The target is an archaeal 16S rRNA aminocarboxypropyltransferase, an enzyme that modifies ribosomal RNA. Its binding site consists mainly of a long loop and a neighbouring helical stretch, which together offer nonpolar side chains and exposed backbone groups.

Target sequence: MKLYAYRVGEDDPKKCTSMVLKRHGLLLILRRMSEIPKRSLVLNPESVTLLMPSDRVFAERYGLTVIDSSWKRSNRIFHVIKRGLHRKLPPLVAVNPINYGRIGFLSSAEALAAALYILGYPSEAEELLSKFKWGPNFLKVNRNALEEYRSSF

Starting sequence of the 80-residue minibinder: NKEEDLKKLKKKLKEMLKKPEMSYSELEDFVREYRRRNFGEGGDASYYGSEELSDENVKVKRLLLKLYIRFFPNRPQYYQ

Predicted structure:
Amino acid sequence: MKLYAYRVGEDDPKKCTSMVLKRHGLLLILRRMSEIPKRSLVLNPESVTLLMPSDRVFAERYGLTVIDSSWKRSNRIFHVIKRGLHRKLPPLVAVNPINYGRIGFLSSAEALAAALYILGYPSEAEELLSKFKWGPNFLKVNRNALEEYRSSF
Amino acid sequence: NKEEDLKKLKKKLKEMLKKPEMSYSELEDFVREYRRRNFGEGGDASYYGSEELSDENVKVKRLLLKLYIRFFPNRPQYYQ
Repeated sequence: MKLYAYRVGEDDPKKCTSMVLKRHGLLLILRRMSEIPKRSLVLNPESVTLLMPSDRVFAERYGLTVIDSSWKRSNRIFHVIKRGLHRKLPPLVAVNPINYGRIGFLSSAEALAAALYILGYPSEAEELLSKFKWGPNFLKVNRNALEEYRSSF
Repeated sequence: NKEEDLKKLKKKLKEMLKKPEMSYSELEDFVREYRRRNFGEGGDASYYGSEELSDENVKVKRLLLKLYIRFFPNRPQYYQ
């Protein structure tokens, strides 16, 4: 499956999980909205539509994009992006060090792993998380919630 | 010790789940205390967040999620 991160702003690259994944060859960084594949699934926290397992057909064909944005900027970015099929994740618990235990945030790596899991790619989710020392804890904490979520469809 | 601290935090979360209402600031205060007990005041969470989670710590995190779902079902969760 093709993975993309649309990066908004100029975050510190050392702390950005999407840049770590890019360095491992696991995703491509997009700098402009026009680069977002027209029919890709786009993880957008302000979408009214939840990600569903049946969305895998779009992600397999057109890719999966996460909007990697700084919360310190404006929330307008979530409304101005027109490309792609926008979906939000169910509530999950972050295990990355910056958001450890916080409910209001996920890293882009955690968001992509959760999406892969929901879409029926648990092995790819594990591989993606394995690039972070903290990564395996994400599924240890969230697997039951993700399995319950999948079974609700 | 950390295990006893986690058990106390778990009990507090169970009591918070019994409330009829909760403000988001109450949740944030709990999370701040939870992080403080796990990483210390001003500690570098990047080091301590990499440890394999104990079963008790997993239970605390799952209760946090239940609390969030019950009291804040419409609040966005942002990806960064």

At the start, the binder's second helix lies against target Y100, and its third helix and the following loop run past target P97, N137 and K140. The fourth helix covers target P91, V93 and V141, while the C-terminal tail pairs with the target backbone from G104 to S108. All structures and effects described here are predicted, and none rests on a measurement.

The first design replaces two tail residues, Q77F and Y78F, and comes out behind the start in the prediction. Binder Q77 hydrogen-bonds to the backbone of target L92 and I103, whereas phenylalanine only rests against target P90, P91 and G104. Binder position 78 also loses its hydrogen bonds to target E46 and L106. Lost polar pairing is a plausible cause, though the two effects cannot be separated.

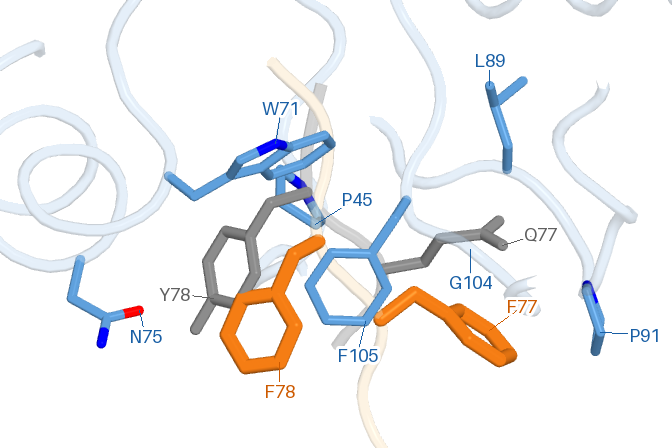
Q77F and Y78F near target P91, G104 and F105, with old side chains in gray, new ones in orange and target residues in blue. Here and below, any dashes link polar atoms that lie close in one sampled model; the text goes by what most predictions agree on, which may be fewer bonds.

With R35F in the second helix and L65Y in the fourth, predicted affinity is lower than for the start. Phenylalanine lies against target Y100 and G101 but cannot reproduce arginine's hydrogen bonds to the backbone of target I98 and Y100. Tyrosine keeps leucine's contacts with target L92 and V93 and loses P91. Either replacement could be responsible.

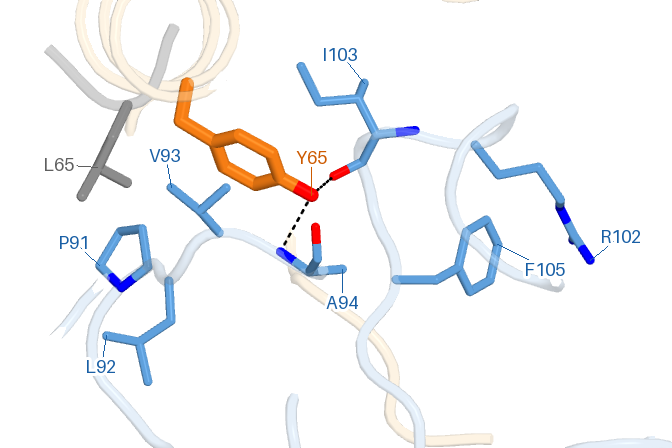
L65Y beside target P91, L92 and V93.

G49A, in the third helix, is predicted to stabilize the complex. Glycine only grazes target W134 and N137, whereas alanine sets its methyl group against target P97 and Y100, and its backbone hydrogen-bonds to target N137. The methyl probably fills a small hollow, and alanine's greater preference for helices may also help. This design becomes the current lead.

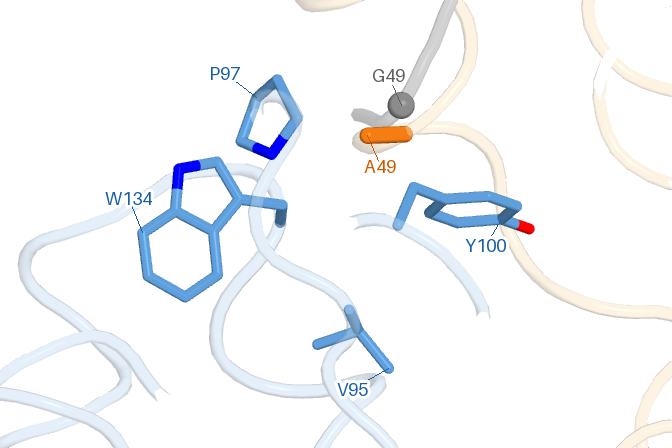
G49A among target V95, P97, Y100 and W134.

When S46E in the third helix and Q80N at the C-terminus are added, the modelled interface improves. Glutamate touches target P97, as serine does. Asparagine keeps the backbone pairing with target L106 but gives up contacts with target W71 and S108, while binder S50 gains a hydrogen bond to the backbone of target W134. These mixed changes do not clearly explain the gain. Both replacements pass into the current lead.

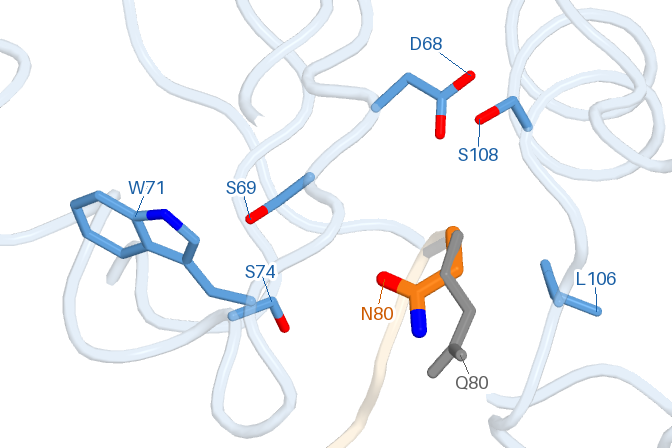
Q80N with target W71, L106 and S108.

R62Q, in the fourth helix, leaves predicted affinity about the same. Arginine hydrogen-bonds to the backbone of target K140 and V141 and leans on target N144, while the shorter glutamine hardly reaches them. These bonds apparently add little, perhaps because water can satisfy the same groups. The current lead keeps R62.

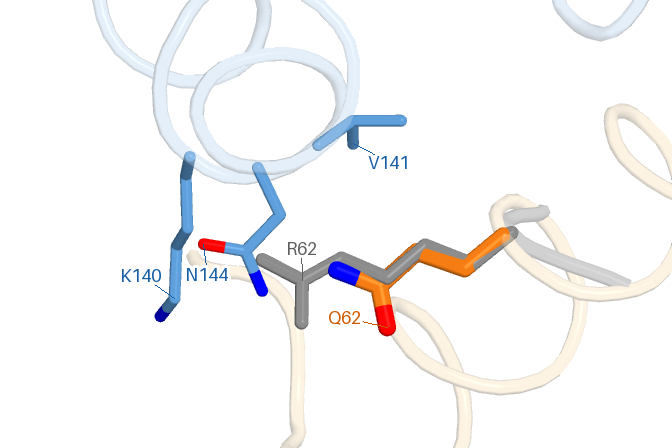
R62Q facing target K140, V141 and N144.

For R35W, in the second helix, the predicted effect is strongly negative. Like arginine, tryptophan contacts target Y100 and hydrogen-bonds to its backbone, although neighbouring binder Y34 loses its contact with that residue. The contacts alone do not account for so large a penalty. A broad, rigid ring may fit this loop less well than a flexible, positively charged chain.

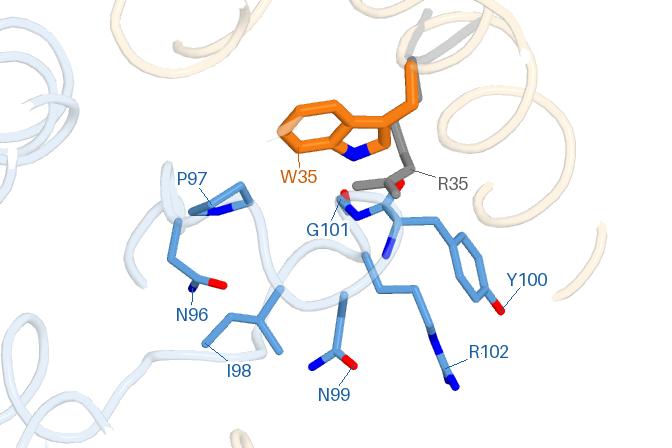
R35W alongside the target loop from N96 to R102.

A design with Y34L, also in the second helix, comes out level with the current lead in the prediction. Tyrosine rests on target Y100, whereas leucine merely brushes target G101. Meanwhile binder V31 gains contact with target G101 and R102, which may compensate. The ring seems dispensable, but the current lead is unchanged.

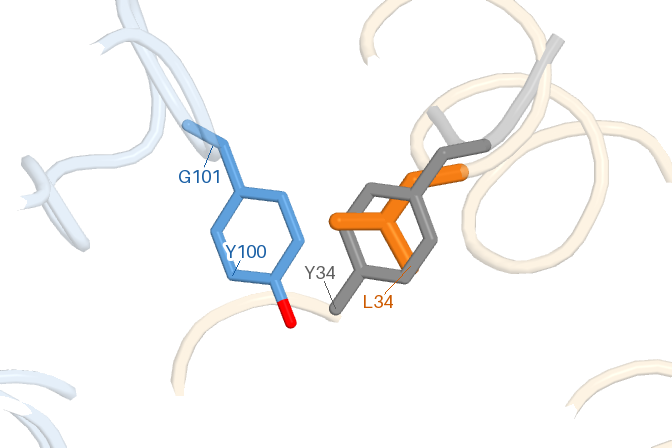
Y34L next to target Y100 and G101.

Pairing L17Q in the first helix with A49G in the third is predicted to destabilize the complex. Binder position 17 has no lasting contact with the target in either form, so any effect there is presumably indirect. Glycine at binder position 49 gives up the packing against target P97 and Y100 and its backbone bond to target N137. This agrees with the earlier comparison of glycine and alanine, although L17Q may contribute.

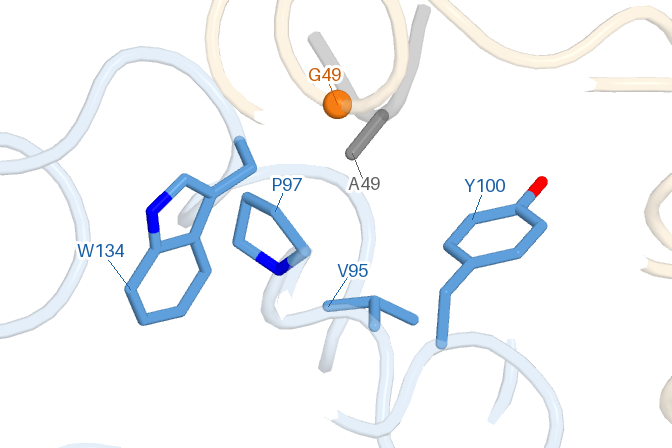
A49G among target V95, P97, Y100 and W134.

The modelled interface deteriorates with E51H, in the loop after the third helix, and L64S, in the fourth helix. Binder position 51 bonds to target N137 through its backbone, and histidine preserves that bond. Both leucine and serine at binder position 64 only skim target I103. Direct contacts thus explain little, although binder S50 loses its bond to target W134, and serine may support the helix less well than leucine.

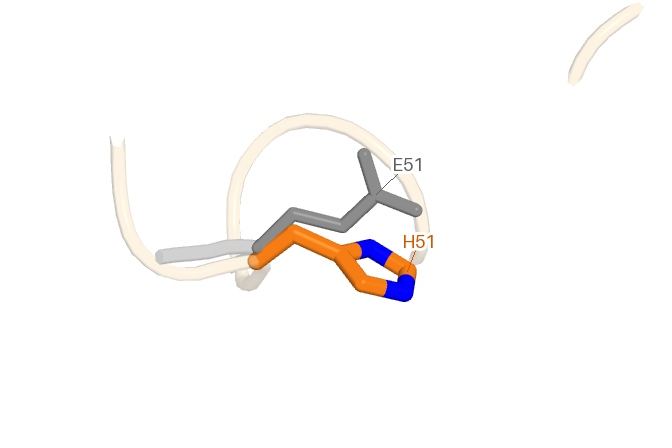
E51H, with no target residue close enough to be drawn.

Combining R35Y in the second helix with N80R at the C-terminus makes predicted affinity much lower. Yet the new contacts look attractive: tyrosine hydrogen-bonds to the backbone of target Y100 and R102, and arginine forms a salt bridge with target D11 and lies against target W71. As with R35W, binder Y34 loses contact with target Y100. The aromatic replacement is a reasonable suspect, but N80R cannot be cleared. Added contacts evidently need not yield a better prediction.

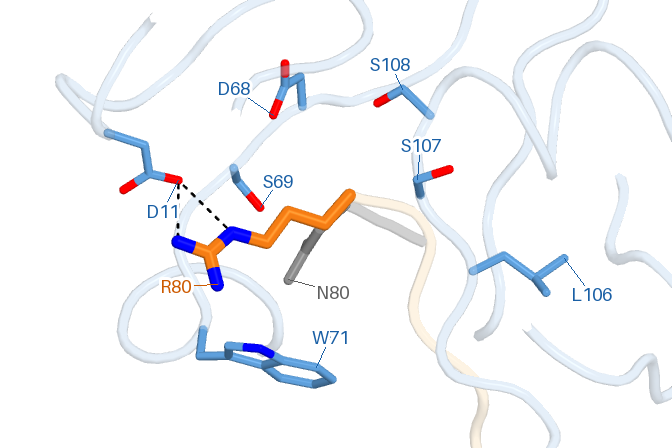
N80R near target D11, W71, L106 and S108.

The third-helix replacement A49F comes out far behind in the prediction. Phenylalanine still touches target P97 and Y100, but its backbone lacks alanine's bond to target N137, and adjacent binder S50 loses its bond to target W134. The ring is probably too large for the hollow and disturbs the seating of the helix.

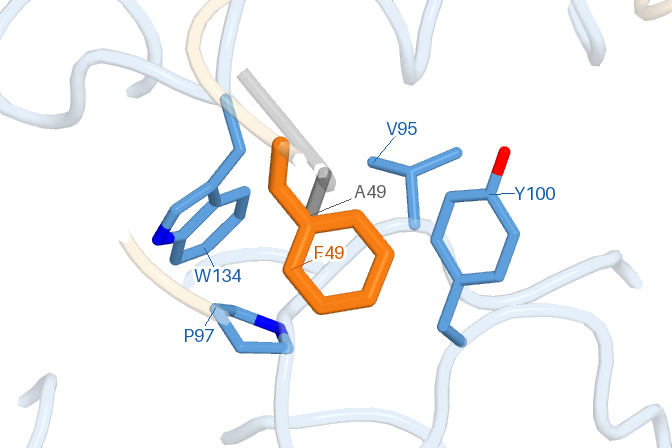
A49F among target V95, P97, Y100 and W134.

Together, E46L and A49I in the third helix have a strongly negative predicted effect. In the current lead both positions touch target P97, but this design cannot be placed reliably on the target, so its contacts are unknown. Crowding by the branched isoleucine would fit the result for phenylalanine, though replacing a charged glutamate with leucine may matter too.

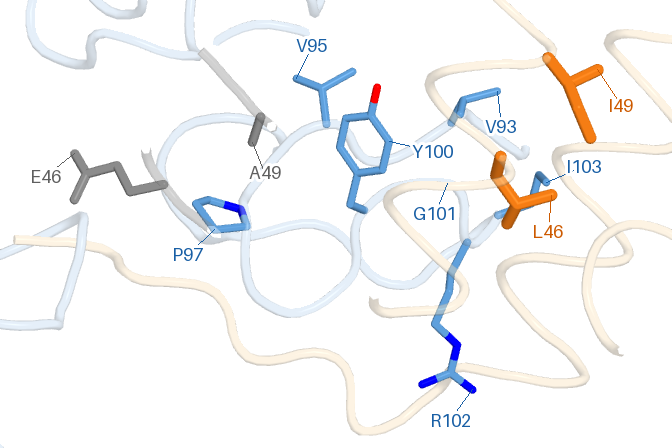
E46L and A49I laid onto the earlier design's pose, near target V95, P97 and Y100.

With E51Q in the loop after the third helix and K61Q in the fourth helix, the predicted effect is neutral. The backbone bond from binder position 51 to target N137 persists. Glutamine at binder position 61 retains lysine's contacts with target V93 and V141 and its hydrogen bond to target Y100, though not the packing against that residue. A positive charge there seems unnecessary, at least in this pairing. Neither replacement is kept.

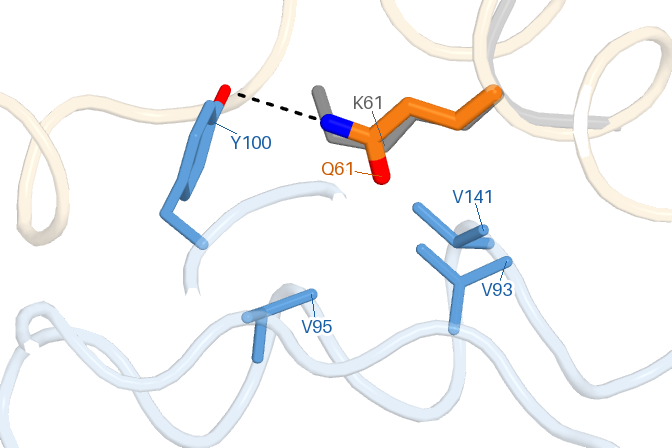
K61Q with target V93, Y100 and V141.

A design carrying both Y34L and R37I in the second helix has higher predicted affinity. Leucine again trades contact with target Y100 for a glancing approach to G101, and binder V31 again meets target G101 and R102. Neither arginine nor isoleucine at binder position 37 steadily touches the target. Since Y34L alone is neutral, the gain appears to require R37I, by itself or in combination, possibly through an effect within the binder. Both join the current lead.

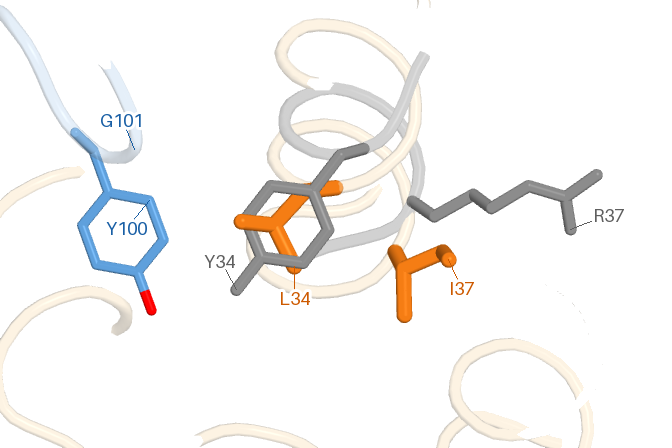
Y34L and R37I with target Y100 and G101.

A49I in the third helix, combined with Q77S in the tail, is predicted to destabilize the complex relative to this current lead. Here isoleucine keeps alanine's contacts and also reaches target W134, but binder S50 loses both its packing and its hydrogen bond there. Serine stays against target G104 without glutamine's bond to the backbone of target L89. Crowding in the helix and a looser tail are both possible causes.

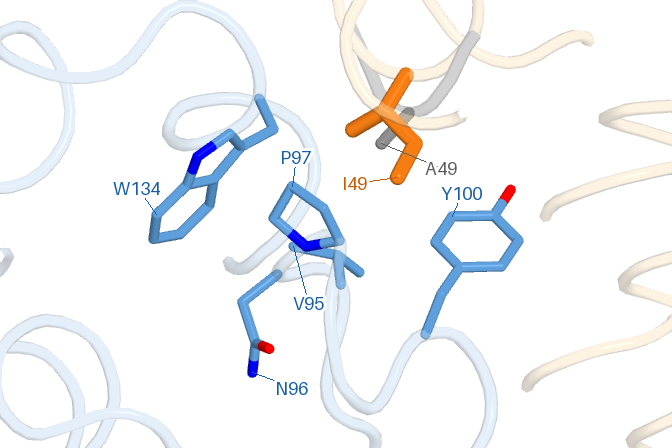
A49I beside target P97, Y100 and W134.

Predicted affinity is essentially unchanged by R35K and N38S in the second helix. Both new side chains remain against target Y100, although lysine lacks arginine's hydrogen bond to its backbone. Set beside the aromatic replacements, this suggests that a flexible, positively charged chain matters more at binder position 35 than that particular bond. The current lead stays as it is.

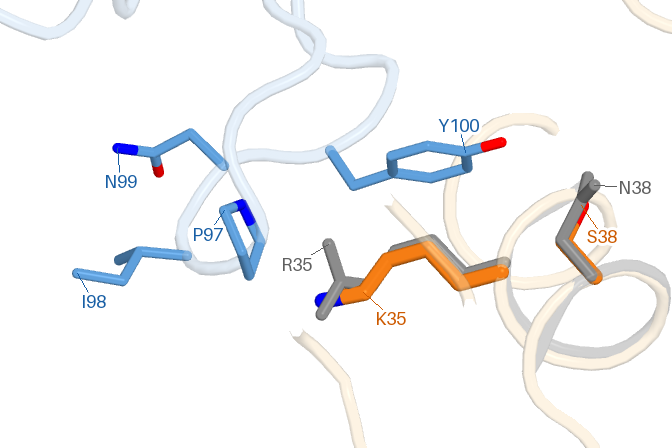
R35K and N38S along target P97, I98, N99 and Y100.

The best design overall carries Y34L, R37I, S46E, G49A and Q80N. It comes out far ahead of the start in the prediction, and its interface is modelled with confidence.

Final sequence: NKEEDLKKLKKKLKEMLKKPEMSYSELEDFVRELRRINFGEGGDAEYYASEELSDENVKVKRLLLKLYIRFFPNRPQYYN

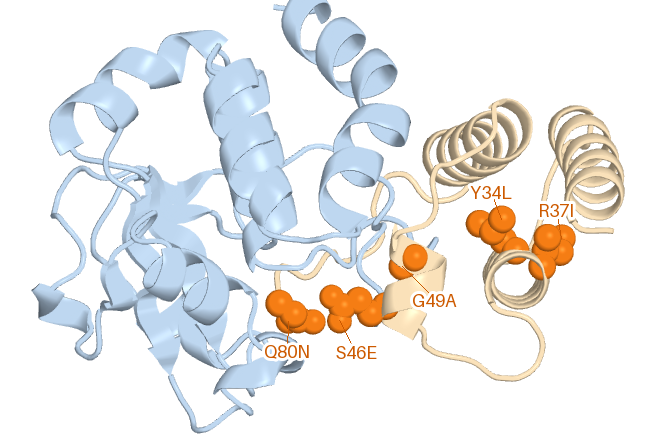
The whole final complex, with the target in pale blue, the binder in pale orange and the side chains that differ from the start as orange spheres.

Against this target, the predictions favor a binder that fits closely around target P97 and Y100. The clearest preference is for alanine at binder position 49, where glycine seems too small and phenylalanine too large, and both designs containing isoleucine fall behind. At binder position 35 they favor arginine or lysine, while every design with an aromatic residue there fares worse. Binder N38, F39 and K61 complete the surroundings of target Y100, and the backbone at binder positions 49 and 51 engages target N137.

Farther along, the favored model places nonpolar binder L65 and Y68 over target P91 and I103. The tail pairs with the backbone of target G104 and L106, with binder Q77 and Y79 hydrogen-bonding to the backbone of target L89. Designs that give up binder Q77 have lower predicted affinity, although each carries a second replacement. Binder L34 with I37, and E46 with N80, are favored as pairs, and binder positions 61 and 62 tolerate glutamine. The predictions chiefly discourage bulk at binder position 49, rings at position 35 and the loss of hydrogen-bonding side chains in the tail.